# Editing an antibody Fv against sigma-70 region 4

The starting design is an antibody Fv that sits against a mostly helical surface of its target, region 4 of sigma-70 from Lachnospiraceae. All structures and binding outcomes here are computed, and none has been checked by experiment.

Target sequence: MEAFVEKGNLFLLYSGLLKEKQRQIYEYHILEDMSFTEIGLEMGITRQAAQAVFRKADEKLKFIEENLHLAEKWLSIRRCAEEIQNKARDAEIKALAGEIIHGI

Starting design: VH: QVQLVQSGAEVKKPGASVKVSCKASGYTFTDYGMHWVRQAPGQGLEWMGRIGYDPSVTKYAPRLQDRVTMTRDTSTSTVYMELSSLRSEDTAVYYCAREIGLGLSSGDYWGQGTTVTVSS VL: DVVMTQSPLSLPVTLGQPASISCKSSQSLQNRLGINYLNWFQQRPGQSPRRLIYEASKRDSGVPDRFSGSGSGTDFTLKISRVEAEDVGVYYCMQYKGLTWTFGQGTRLEIK

Predicted starting complex, target first:
Amino acid sequence: MEAFVEKGNLFLLYSGLLKEKQRQIYEYHILEDMSFTEIGLEMGITRQAAQAVFRKADEKLKFIEENLHLAEKWLSIRRCAEEIQNKARDAEIKALAGEIIHGI
Amino acid sequence: QVQLVQSGAEVKKPGASVKVSCKASGYTFTDYGMHWVRQAPGQGLEWMGRIGYDPSVTKYAPRLQDRVTMTRDTSTSTVYMELSSLRSEDTAVYYCAREIGLGLSSGDYWGQGTTVTVSS
Amino acid sequence: DVVMTQSPLSLPVTLGQPASISCKSSQSLQNRLGINYLNWFQQRPGQSPRRLIYEASKRDSGVPDRFSGSGSGTDFTLKISRVEAEDVGVYYCMQYKGLTWTFGQGTRLEIK
């Protein structure tokens, strides 16, 4: 799994716990693939300032996941629900598994 | 529950300024940004700009950036949009709209609109 | 900068029939995770806009399931499976990639 996918998933789960500047810079870099130079131009800050804010946000997201494990747990739940959907023959059971997959 | 209540209608002359308020309630005001959108009579929606809760995360539409200023007052949970050097083409309904702060901007709640009329 | 183009601009529809509105973006609205930064709004006569669809295909709470959104990247579609009288109004697509919003021109849906 590419590092940006893992970081992106943490961001989607925990971005509400980031400060606004951290959230925006993290989104630009990870989700929009902007360089810190491009982010700096967009936000009126230096490349170095953008990178420093990003690193702090990245550390915070990793810290939160290391303590809560929500991304890990929800990935496990999704994999179980997908396996149920693939193995079940009953259309109603397949539909319930699909509801779980789309709810997480 | 979430409400955005805007100030009343305004009539202005060309060259004047107008300041429209948007008072928020029903959520944690300091965690969310606010967008302003206007709509001239019979026309579509035009984005004017965004003010974050952090001033370094504020952006205006390039077409308006020399004339528009957005501010906020956390003690009253109110956002303001001021447009200066008014022209007749600035006649419109002005809306505030909330940004969802969970990673992706949207317009989930809108104010009722404020009619600004610029006439000679 | 991003240009959003809607078609048709005027859409007369018979009650109970389907409706389809197209929205094209001059730039991809899809992020690296495949999420599309595209909303659909409904504006009924004399009212503020109401969000119907976010992330191109996700229906807001309280929006009837006859409304659906689809598409990705640069091409998006809003569909109404069976038009009802209360659906009269103007429909806007909106991109929200980055700190800015850009609306399409709007599509006026009318009952003929």
């Amino acid at each position: 799994m590419e590092a940006f996918v893992e970081k992106g998933n943490l961001f989607l789960l925990y971005s509400g716990l980031l400060k606004e500047k951290q959230r925006q810079i993290y989104e630009y870099h990870i989700l929009e693939d902007m360089s810190f130079t491009e982010i700096g131009l967009e936000m009126g800050i230096t490349r170095q300032a953008a990178q420093a804010v990003f690193r702090k946000a990245d550390e915070k997201l990793k810290f939160i996941e290391e303590n809560l494990h929500l991304a890990e747990k929800w990935l496990s739940i999704r994999r179980c629900a997908e396996e149920i959907q693939n193995k079940a023959r009953d259309a109603e059971i397949k539909a319930l598994a699909g509801e779980i997959i789309h709810g997480i | 529950q979430v409400q955005l209540v805007q100030s009343g209608a305004e009539v202005k002359k060309p060259g004047a300024s107008v300041k429209v308020s948007c008072k928020a309630s029903g959520y944690t005001f300091t965690d969310y940004g606010m967008h302003w959108v206007r709509q001239a009579p019979g026309q579509g929606l035009e984005w004017m700009g965004r003010i974050g809760y952090d001033p370094s995360v504020t952006k205006y539409a390039p077409r308006l950036q020399d004339r528009v200023t957005m501010t906020r007052d956390t003690s009253t949970s109110t956002v303001y949009m001021e447009l200066s050097s008014l022209r007749s083409e600035d006649t419109a309904v002005y809306y505030c709209a909330r940004e969802i702060g969970l990673g992706l901007s949207s317009g989930d709640y809108w104010g009722q609109g404020t009619t600004v009329t610029v006439s000679s | 900068d991003v240009v959003m183009t809607q078609s048709p601009l005027s859409l007369p529809v018979t009650l109970g029939q389907p409706a389809s509105i197209s929205c094209k973006s001059s730039q991809s609205l899809q992020n690296r995770l495949g999420i599309n930064y595209l909303n659909w709004f409904q504006q009924r006569p004399g009212q503020s806009p109401r969000r119907l669809i976010y992330e191109a295909s996700k229906r807001d709470s309280g929006v009837p399931d006859r409304f659906s959104g689809s598409g990705s990247g640069t091409d998006f579609t809003l569909k109404i499976s069976r038009v009802e009288a209360e659906d009269v109004g103007v429909y806007y697509c909106m991109q929200y990639k980055g700190l800015t919003w850009t609306f399409g021109q709007g599509t006026r849906l009318e009952i003929k």

Binder residues are marked HC (heavy chain) or LC (light chain), and unmarked residues belong to the target. Numbering runs sequentially along each chain.

The heavy-chain loops gather around target E20, while HC K59 reaches E42. CDR-L1 covers a hydrophobic patch that includes F4, L12 and L31, and CDR-L3 meets Q24, Y28 and E32. Each design is made from the incumbent, the best design so far, and compared with it.

## 1. HC K59Y

Problem: What does HC K59Y do in CDR-H2?

Solution: It is predicted to bind far worse, so the start remains the incumbent. The lysine forms a salt bridge with E42, and the variant cannot be placed reliably. Tyrosine lacks the positive charge, which probably explains the loss.

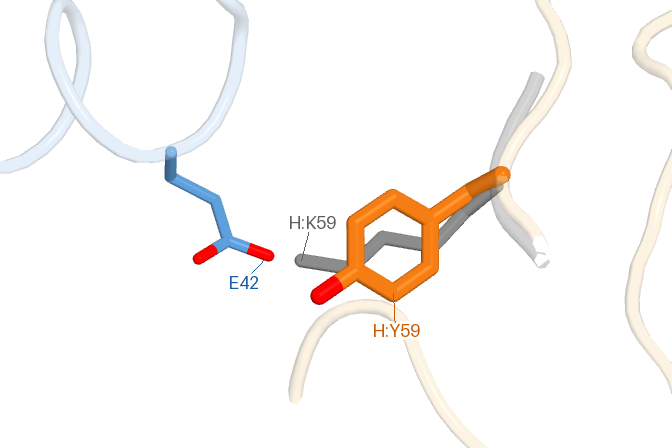
HC K59Y is overlaid on the earlier pose near E42, with the old side chain gray, the new one orange and target residues blue. Dashes in these pictures mark polar contacts in a single prediction; some don't hold up in repeat predictions, and the text doesn't count them.

## 2. LC G98L

Problem: How does LC G98L fare in CDR-L3?

Solution: It outperforms the start in silico and becomes the incumbent. Glycine only grazes Y28, whereas leucine rests against it, plausibly burying more nonpolar surface. The gain comes despite a lost salt bridge between HC E99 and R23.

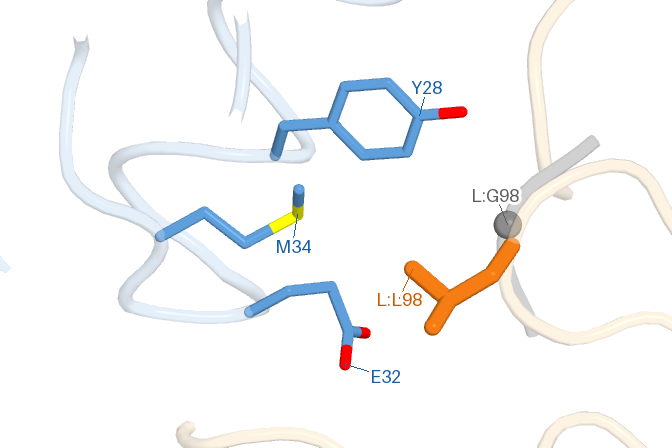
LC G98L is shown with target Y28, E32 and M34.

## 3. HC R50M/G103N

Problem: What follows from HC R50M/G103N, in CDR-H2 and CDR-H3?

Solution: The calculation strongly disfavors the pair, and it is dropped. In the incumbent, HC R50 forms a salt bridge with E20 and HC G103 skims E27. The variant has no dependable pose. Losing the charge pair is a likely cause, although neither edit is isolated.

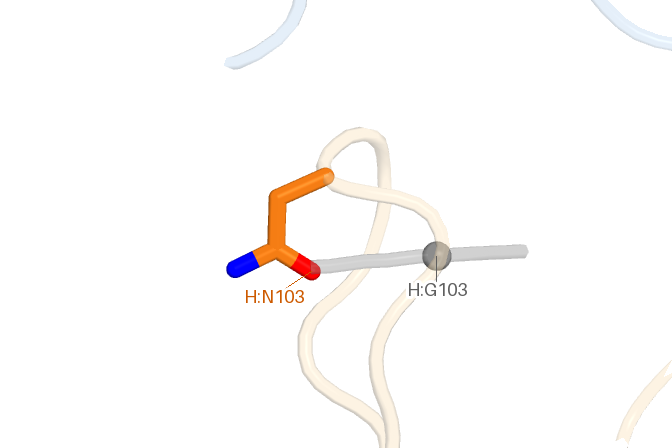
HC G103N is overlaid on the earlier pose, with no target residue near enough to draw.

## 4. HC L102F and LC T100R

Problem: How do HC L102F in CDR-H3 and LC T100R in CDR-L3 perform together?

Solution: This design is predicted to bind far better, and both edits are carried forward. The leucine lies against acidic E27, while phenylalanine finds nonpolar partners in F11, L12 and L31. The threonine has no lasting contact, while the longer, positive arginine makes a salt bridge with E42. Elsewhere, HC Y32 meets R23, HC S56 meets M43, and HC K59 hydrogen-bonds to the E42 backbone. Either edit could drive the gain.

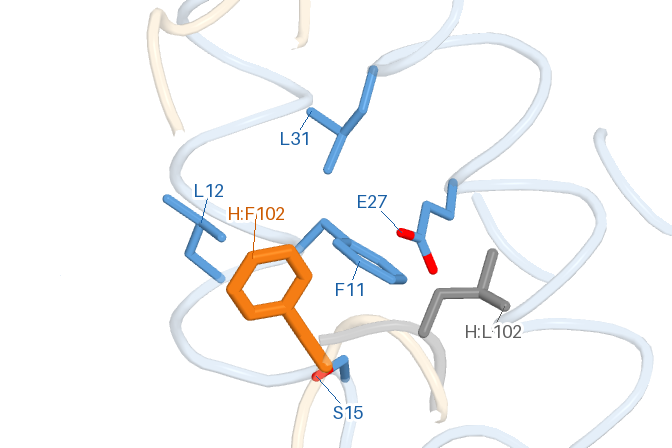
HC L102F is shown with target F11, L12, S15, E27 and L31, the old binder overlaid on the new pose.

## 5. HC S56R and LC K97Q

Problem: What happens with HC S56R in CDR-H2 and LC K97Q in CDR-L3?

Solution: The design underperforms badly in silico, leaving the incumbent in place. The serine sits against M43 and the lysine pairs with E32, but the variant's placement is uncertain. Arginine's bulk or the missing salt bridge could be responsible.

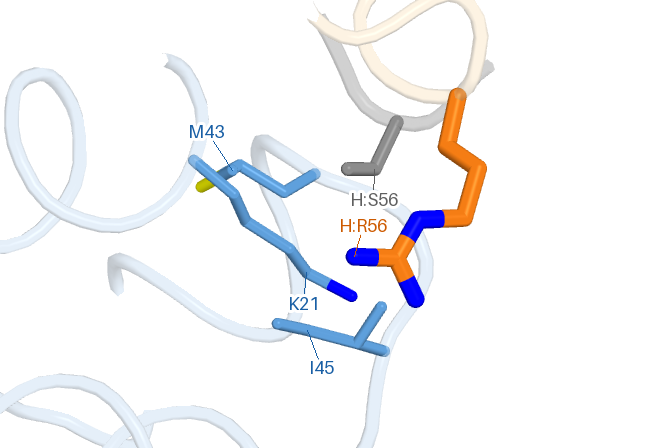
HC S56R is overlaid on the earlier pose near target K21, M43 and I45.

## 6. HC D31E/L104E

Problem: Where does HC D31E/L104E, in CDR-H1 and CDR-H3, rank?

Solution: It comes out about level in the calculation and is not kept. HC D31 touches K19 and hydrogen-bonds through its backbone to R23, while HC L104 just brushes E27. Neither glutamate holds a steady contact, suggesting that the old ones contribute little.

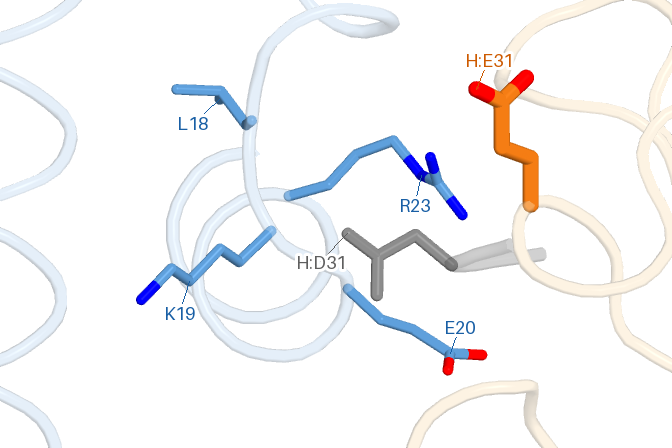
HC D31E is shown with target L18, K19, E20 and R23.

## 7. HC G103N and LC R32N

Problem: What is the effect of HC G103N in CDR-H3 with LC R32N in CDR-L1?

Solution: The pair is predicted to bind worse and is set aside. LC N32 preserves arginine's hydrogen bonds to the I30 and L31 backbones but loses its salt bridge with D33, a plausible cost. HC N103 only grazes L12, though replacing a flexible glycine could also strain the loop.

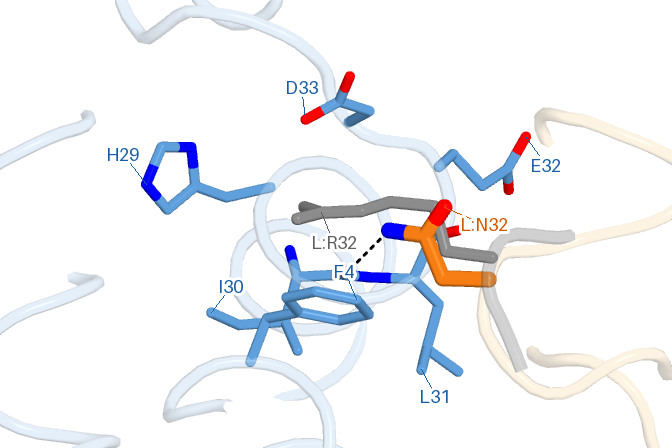
LC R32N is shown with target F4 and H29 through D33.

## 8. LC Y37W/K97P

Problem: How does LC Y37W/K97P, in CDR-L1 and CDR-L3, compare?

Solution: It is heavily disfavored by the calculation, and the incumbent stands. The tyrosine hydrogen-bonds to E27 and E32, and the lysine pairs with E32. No trustworthy pose emerges for the variant. Tryptophan lacks the hydroxyl, and proline removes the charge and restricts the backbone, so either could upset this acidic site.

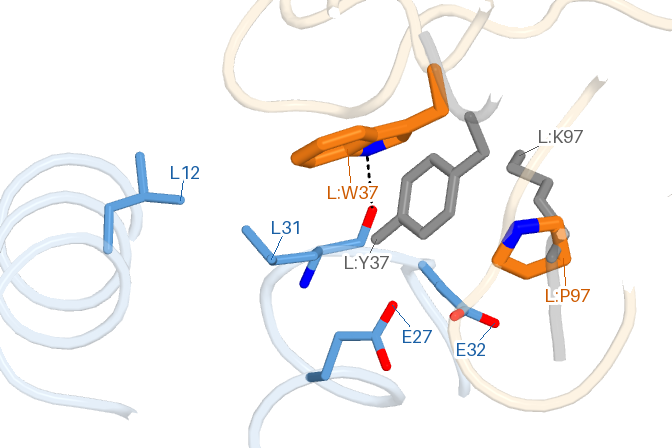
LC Y37W/K97P is shown with target L12, E27, L31 and E32.

## 9. HC G33R/G103A

Problem: What comes of HC G33R/G103A, in CDR-H1 and CDR-H3?

Solution: The design underperforms in silico and is discarded. HC R33 turns glycine's faint contact with E20 into a salt bridge, but HC R50 loses its own, so the arginines may be competing. HC D31 and HC Y32 also let go of R23. HC A103, like the glycine before it, scarcely reaches E27, and its share is unclear.

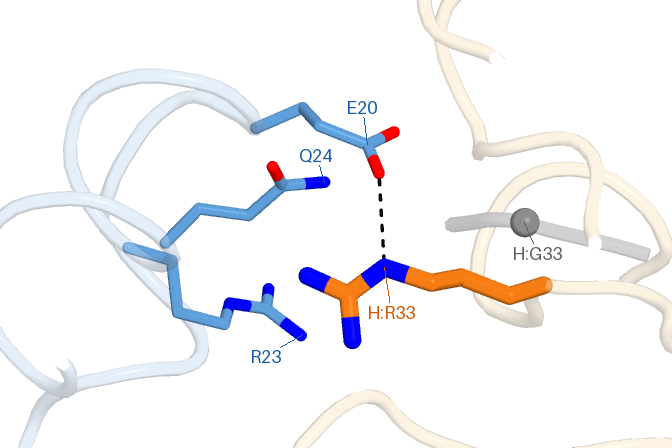
HC G33R is shown with target E20, R23 and Q24.

## 10. LC N31L

Problem: What does LC N31L do in CDR-L1?

Solution: It is predicted to bind much worse, so asparagine stays. That asparagine lies against target L31, which might seem to invite a leucine, yet the variant cannot be positioned with confidence. The contact does not explain this. Perhaps the polar amide helps shape the loop.

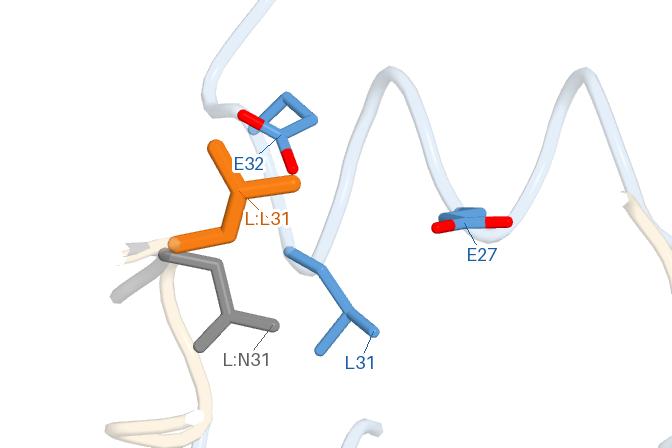
LC N31L is overlaid on the earlier pose near target E27, L31 and E32.

## 11. LC I35F/R100T

Problem: How does LC I35F/R100T, in CDR-L1 and CDR-L3, fare?

Solution: It underperforms by a wide margin in silico and is dropped. Phenylalanine contacts L12 as isoleucine does, while threonine gives up the salt bridge with E42. Together with design 4, this points to LC R100 as valuable, although the larger ring may carry its own penalty.

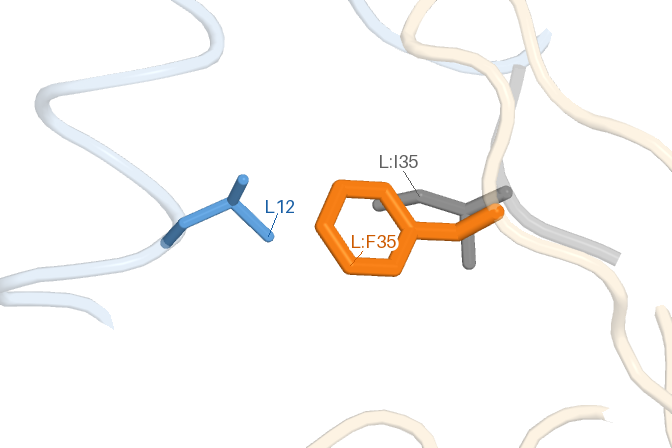
LC I35F is shown with target L12.

## 12. HC D54E and LC L99H

Problem: What results from HC D54E in CDR-H2 with LC L99H in CDR-L3?

Solution: The calculation favors this design, which becomes the incumbent. Histidine keeps leucine's contact with Q24 and also lies against Y28, hydrogen-bonding to it. HC E54 stays beside K21 but loses aspartate's backbone hydrogen bond to E20. HC K59 trades its hydrogen bond to the E42 backbone for one to Y28, and LC L98 reaches M34. A closer fit around Y28 may explain the gain, but the edits are not tested apart.

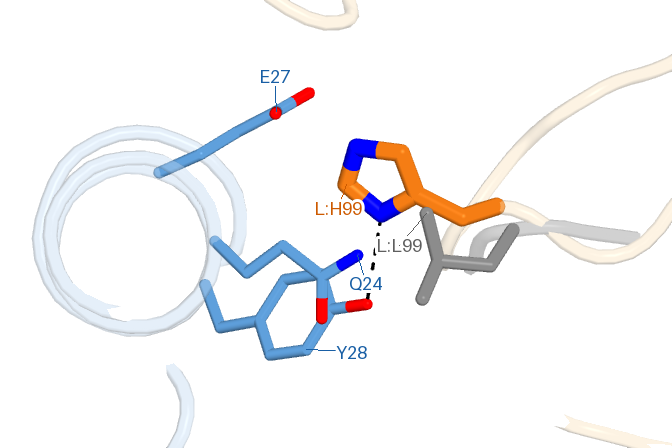
LC L99H is shown with target Q24, E27 and Y28.

## 13. HC L104Y and LC K97N

Problem: How do HC L104Y in CDR-H3 and LC K97N in CDR-L3 affect the design?

Solution: Predicted binding is about the same, and the incumbent is retained. Tyrosine loses leucine's contact with L12, and asparagine reduces the E32 salt bridge to a glancing touch. That bridge therefore looks dispensable here, which cautions against blaming it alone for designs 5 and 8.

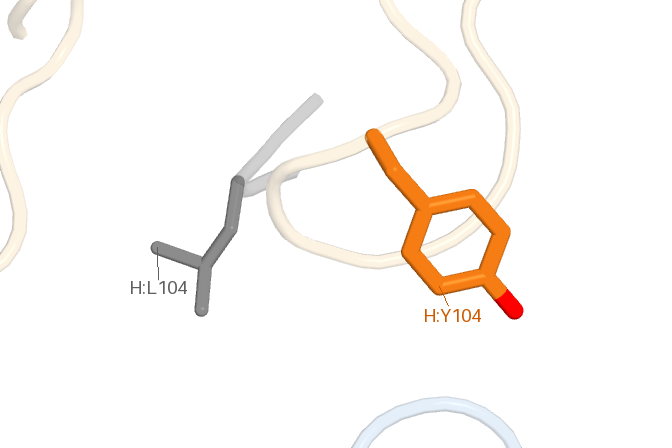
HC L104Y is shown with the old binder overlaid on the new pose and no target residue near enough to draw.

## 14. HC S56T/G107L

Problem: Where does HC S56T/G107L, in CDR-H2 and CDR-H3, land?

Solution: It is disfavored by the calculation and is not adopted. The serine only brushes K21 and M43, and neither the glycine nor the new residues engage the target steadily. The cost may be indirect, since HC E54, HC V57 and HC K59 lose contacts with K21, Q24 and Y28 respectively, although others form elsewhere.

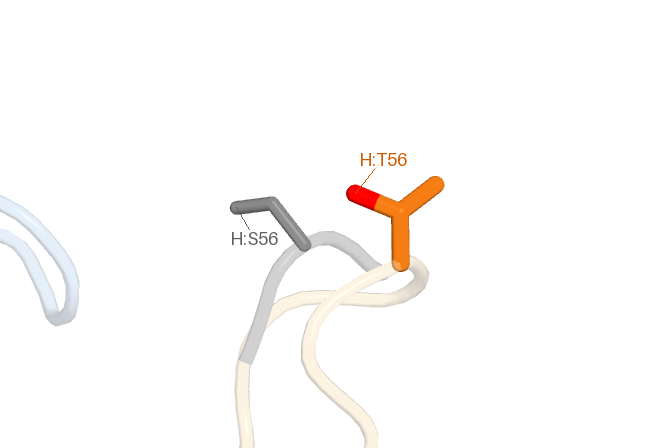
HC S56T is shown with the old binder overlaid on the new pose and no target residue within drawing range.

## 15. HC G101W and LC R32L

Problem: What happens when HC G101W in CDR-H3 joins LC R32L in CDR-L1?

Solution: The design is predicted to bind worse, and neither edit is kept. Tryptophan retains glycine's backbone hydrogen bond to R23 and adds packing against G16 and R23. Leucine keeps arginine's packing partners but loses the D33 salt bridge and the hydrogen bond to the I30 backbone. As in design 7, the missing arginine is a reasonable suspect.

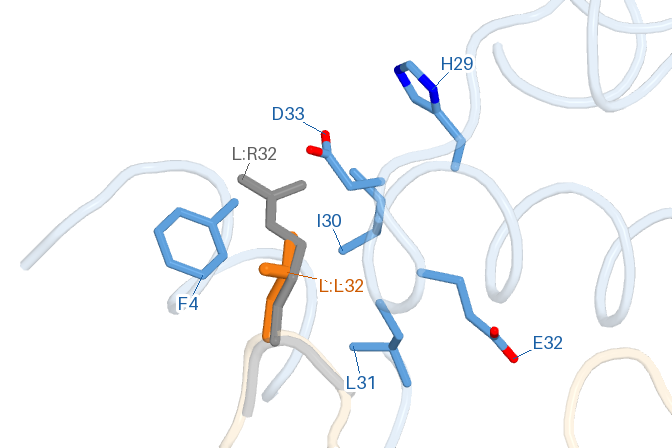
LC R32L is shown with target F4 and H29 through D33.

## 16. HC G33A/F102S

Problem: How does HC G33A/F102S, in CDR-H1 and CDR-H3, perform?

Solution: It roughly ties in silico, so the incumbent stays. Alanine, like glycine, hardly reaches E20. In this incumbent, HC F102 only skims F11, S15, G16 and E27, and serine still brushes S15 and G16. The ring seems unnecessary here, whatever its role in design 4.

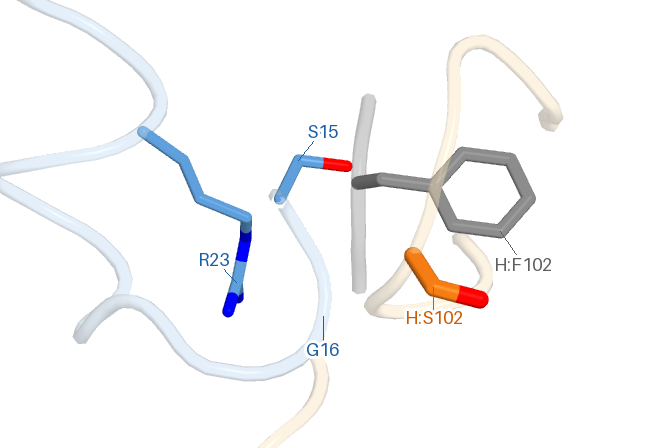
HC F102S is shown with target S15, G16 and R23.

## What the predictions favor

Design 12 is the best overall, carrying HC D54E/L102F and LC G98L/L99H/T100R. It is predicted to bind far better than the start, with a confidently modelled interface.

Final design: VH: QVQLVQSGAEVKKPGASVKVSCKASGYTFTDYGMHWVRQAPGQGLEWMGRIGYEPSVTKYAPRLQDRVTMTRDTSTSTVYMELSSLRSEDTAVYYCAREIGFGLSSGDYWGQGTTVTVSS VL: DVVMTQSPLSLPVTLGQPASISCKSSQSLQNRLGINYLNWFQQRPGQSPRRLIYEASKRDSGVPDRFSGSGSGTDFTLKISRVEAEDVGVYYCMQYKLHRWTFGQGTRLEIK

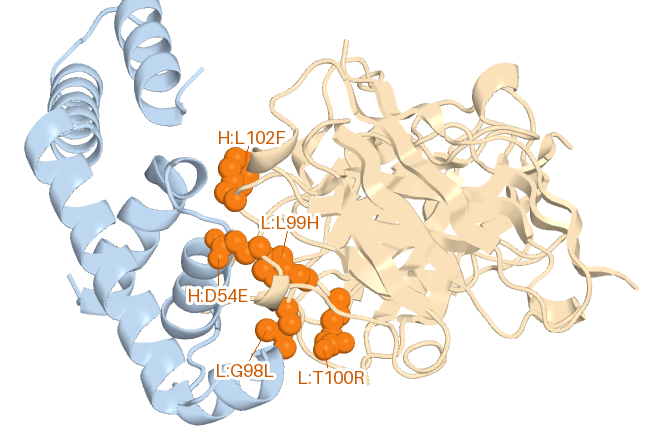
The whole final complex shows the target in pale blue, the binder in pale orange and side chains that differ from the start as orange spheres.

The predictions favor positive side chains facing the target's acidic residues: HC K59 and LC R100 at E42, HC R50 at E20, and LC R32 at D33. Of these, only HC K59 is tested alone. Around Y28, they favor a nonpolar side chain, LC L98, and possibly a hydrogen-bonding ring, LC H99. Aliphatic LC L33 and LC I35 cover the patch around L12, while LC Y37 hydrogen-bonds to E27 and E32.

HC F102, HC L104 and LC K97 each tolerate a replacement in at least one pairing. The calculations argue against swapping LC N31 for leucine, adding a rival arginine near E20, or removing the positive charges facing E20, D33 and E42. They also suggest keeping HC G103, since every design that replaces it underperforms in silico, though always alongside another edit.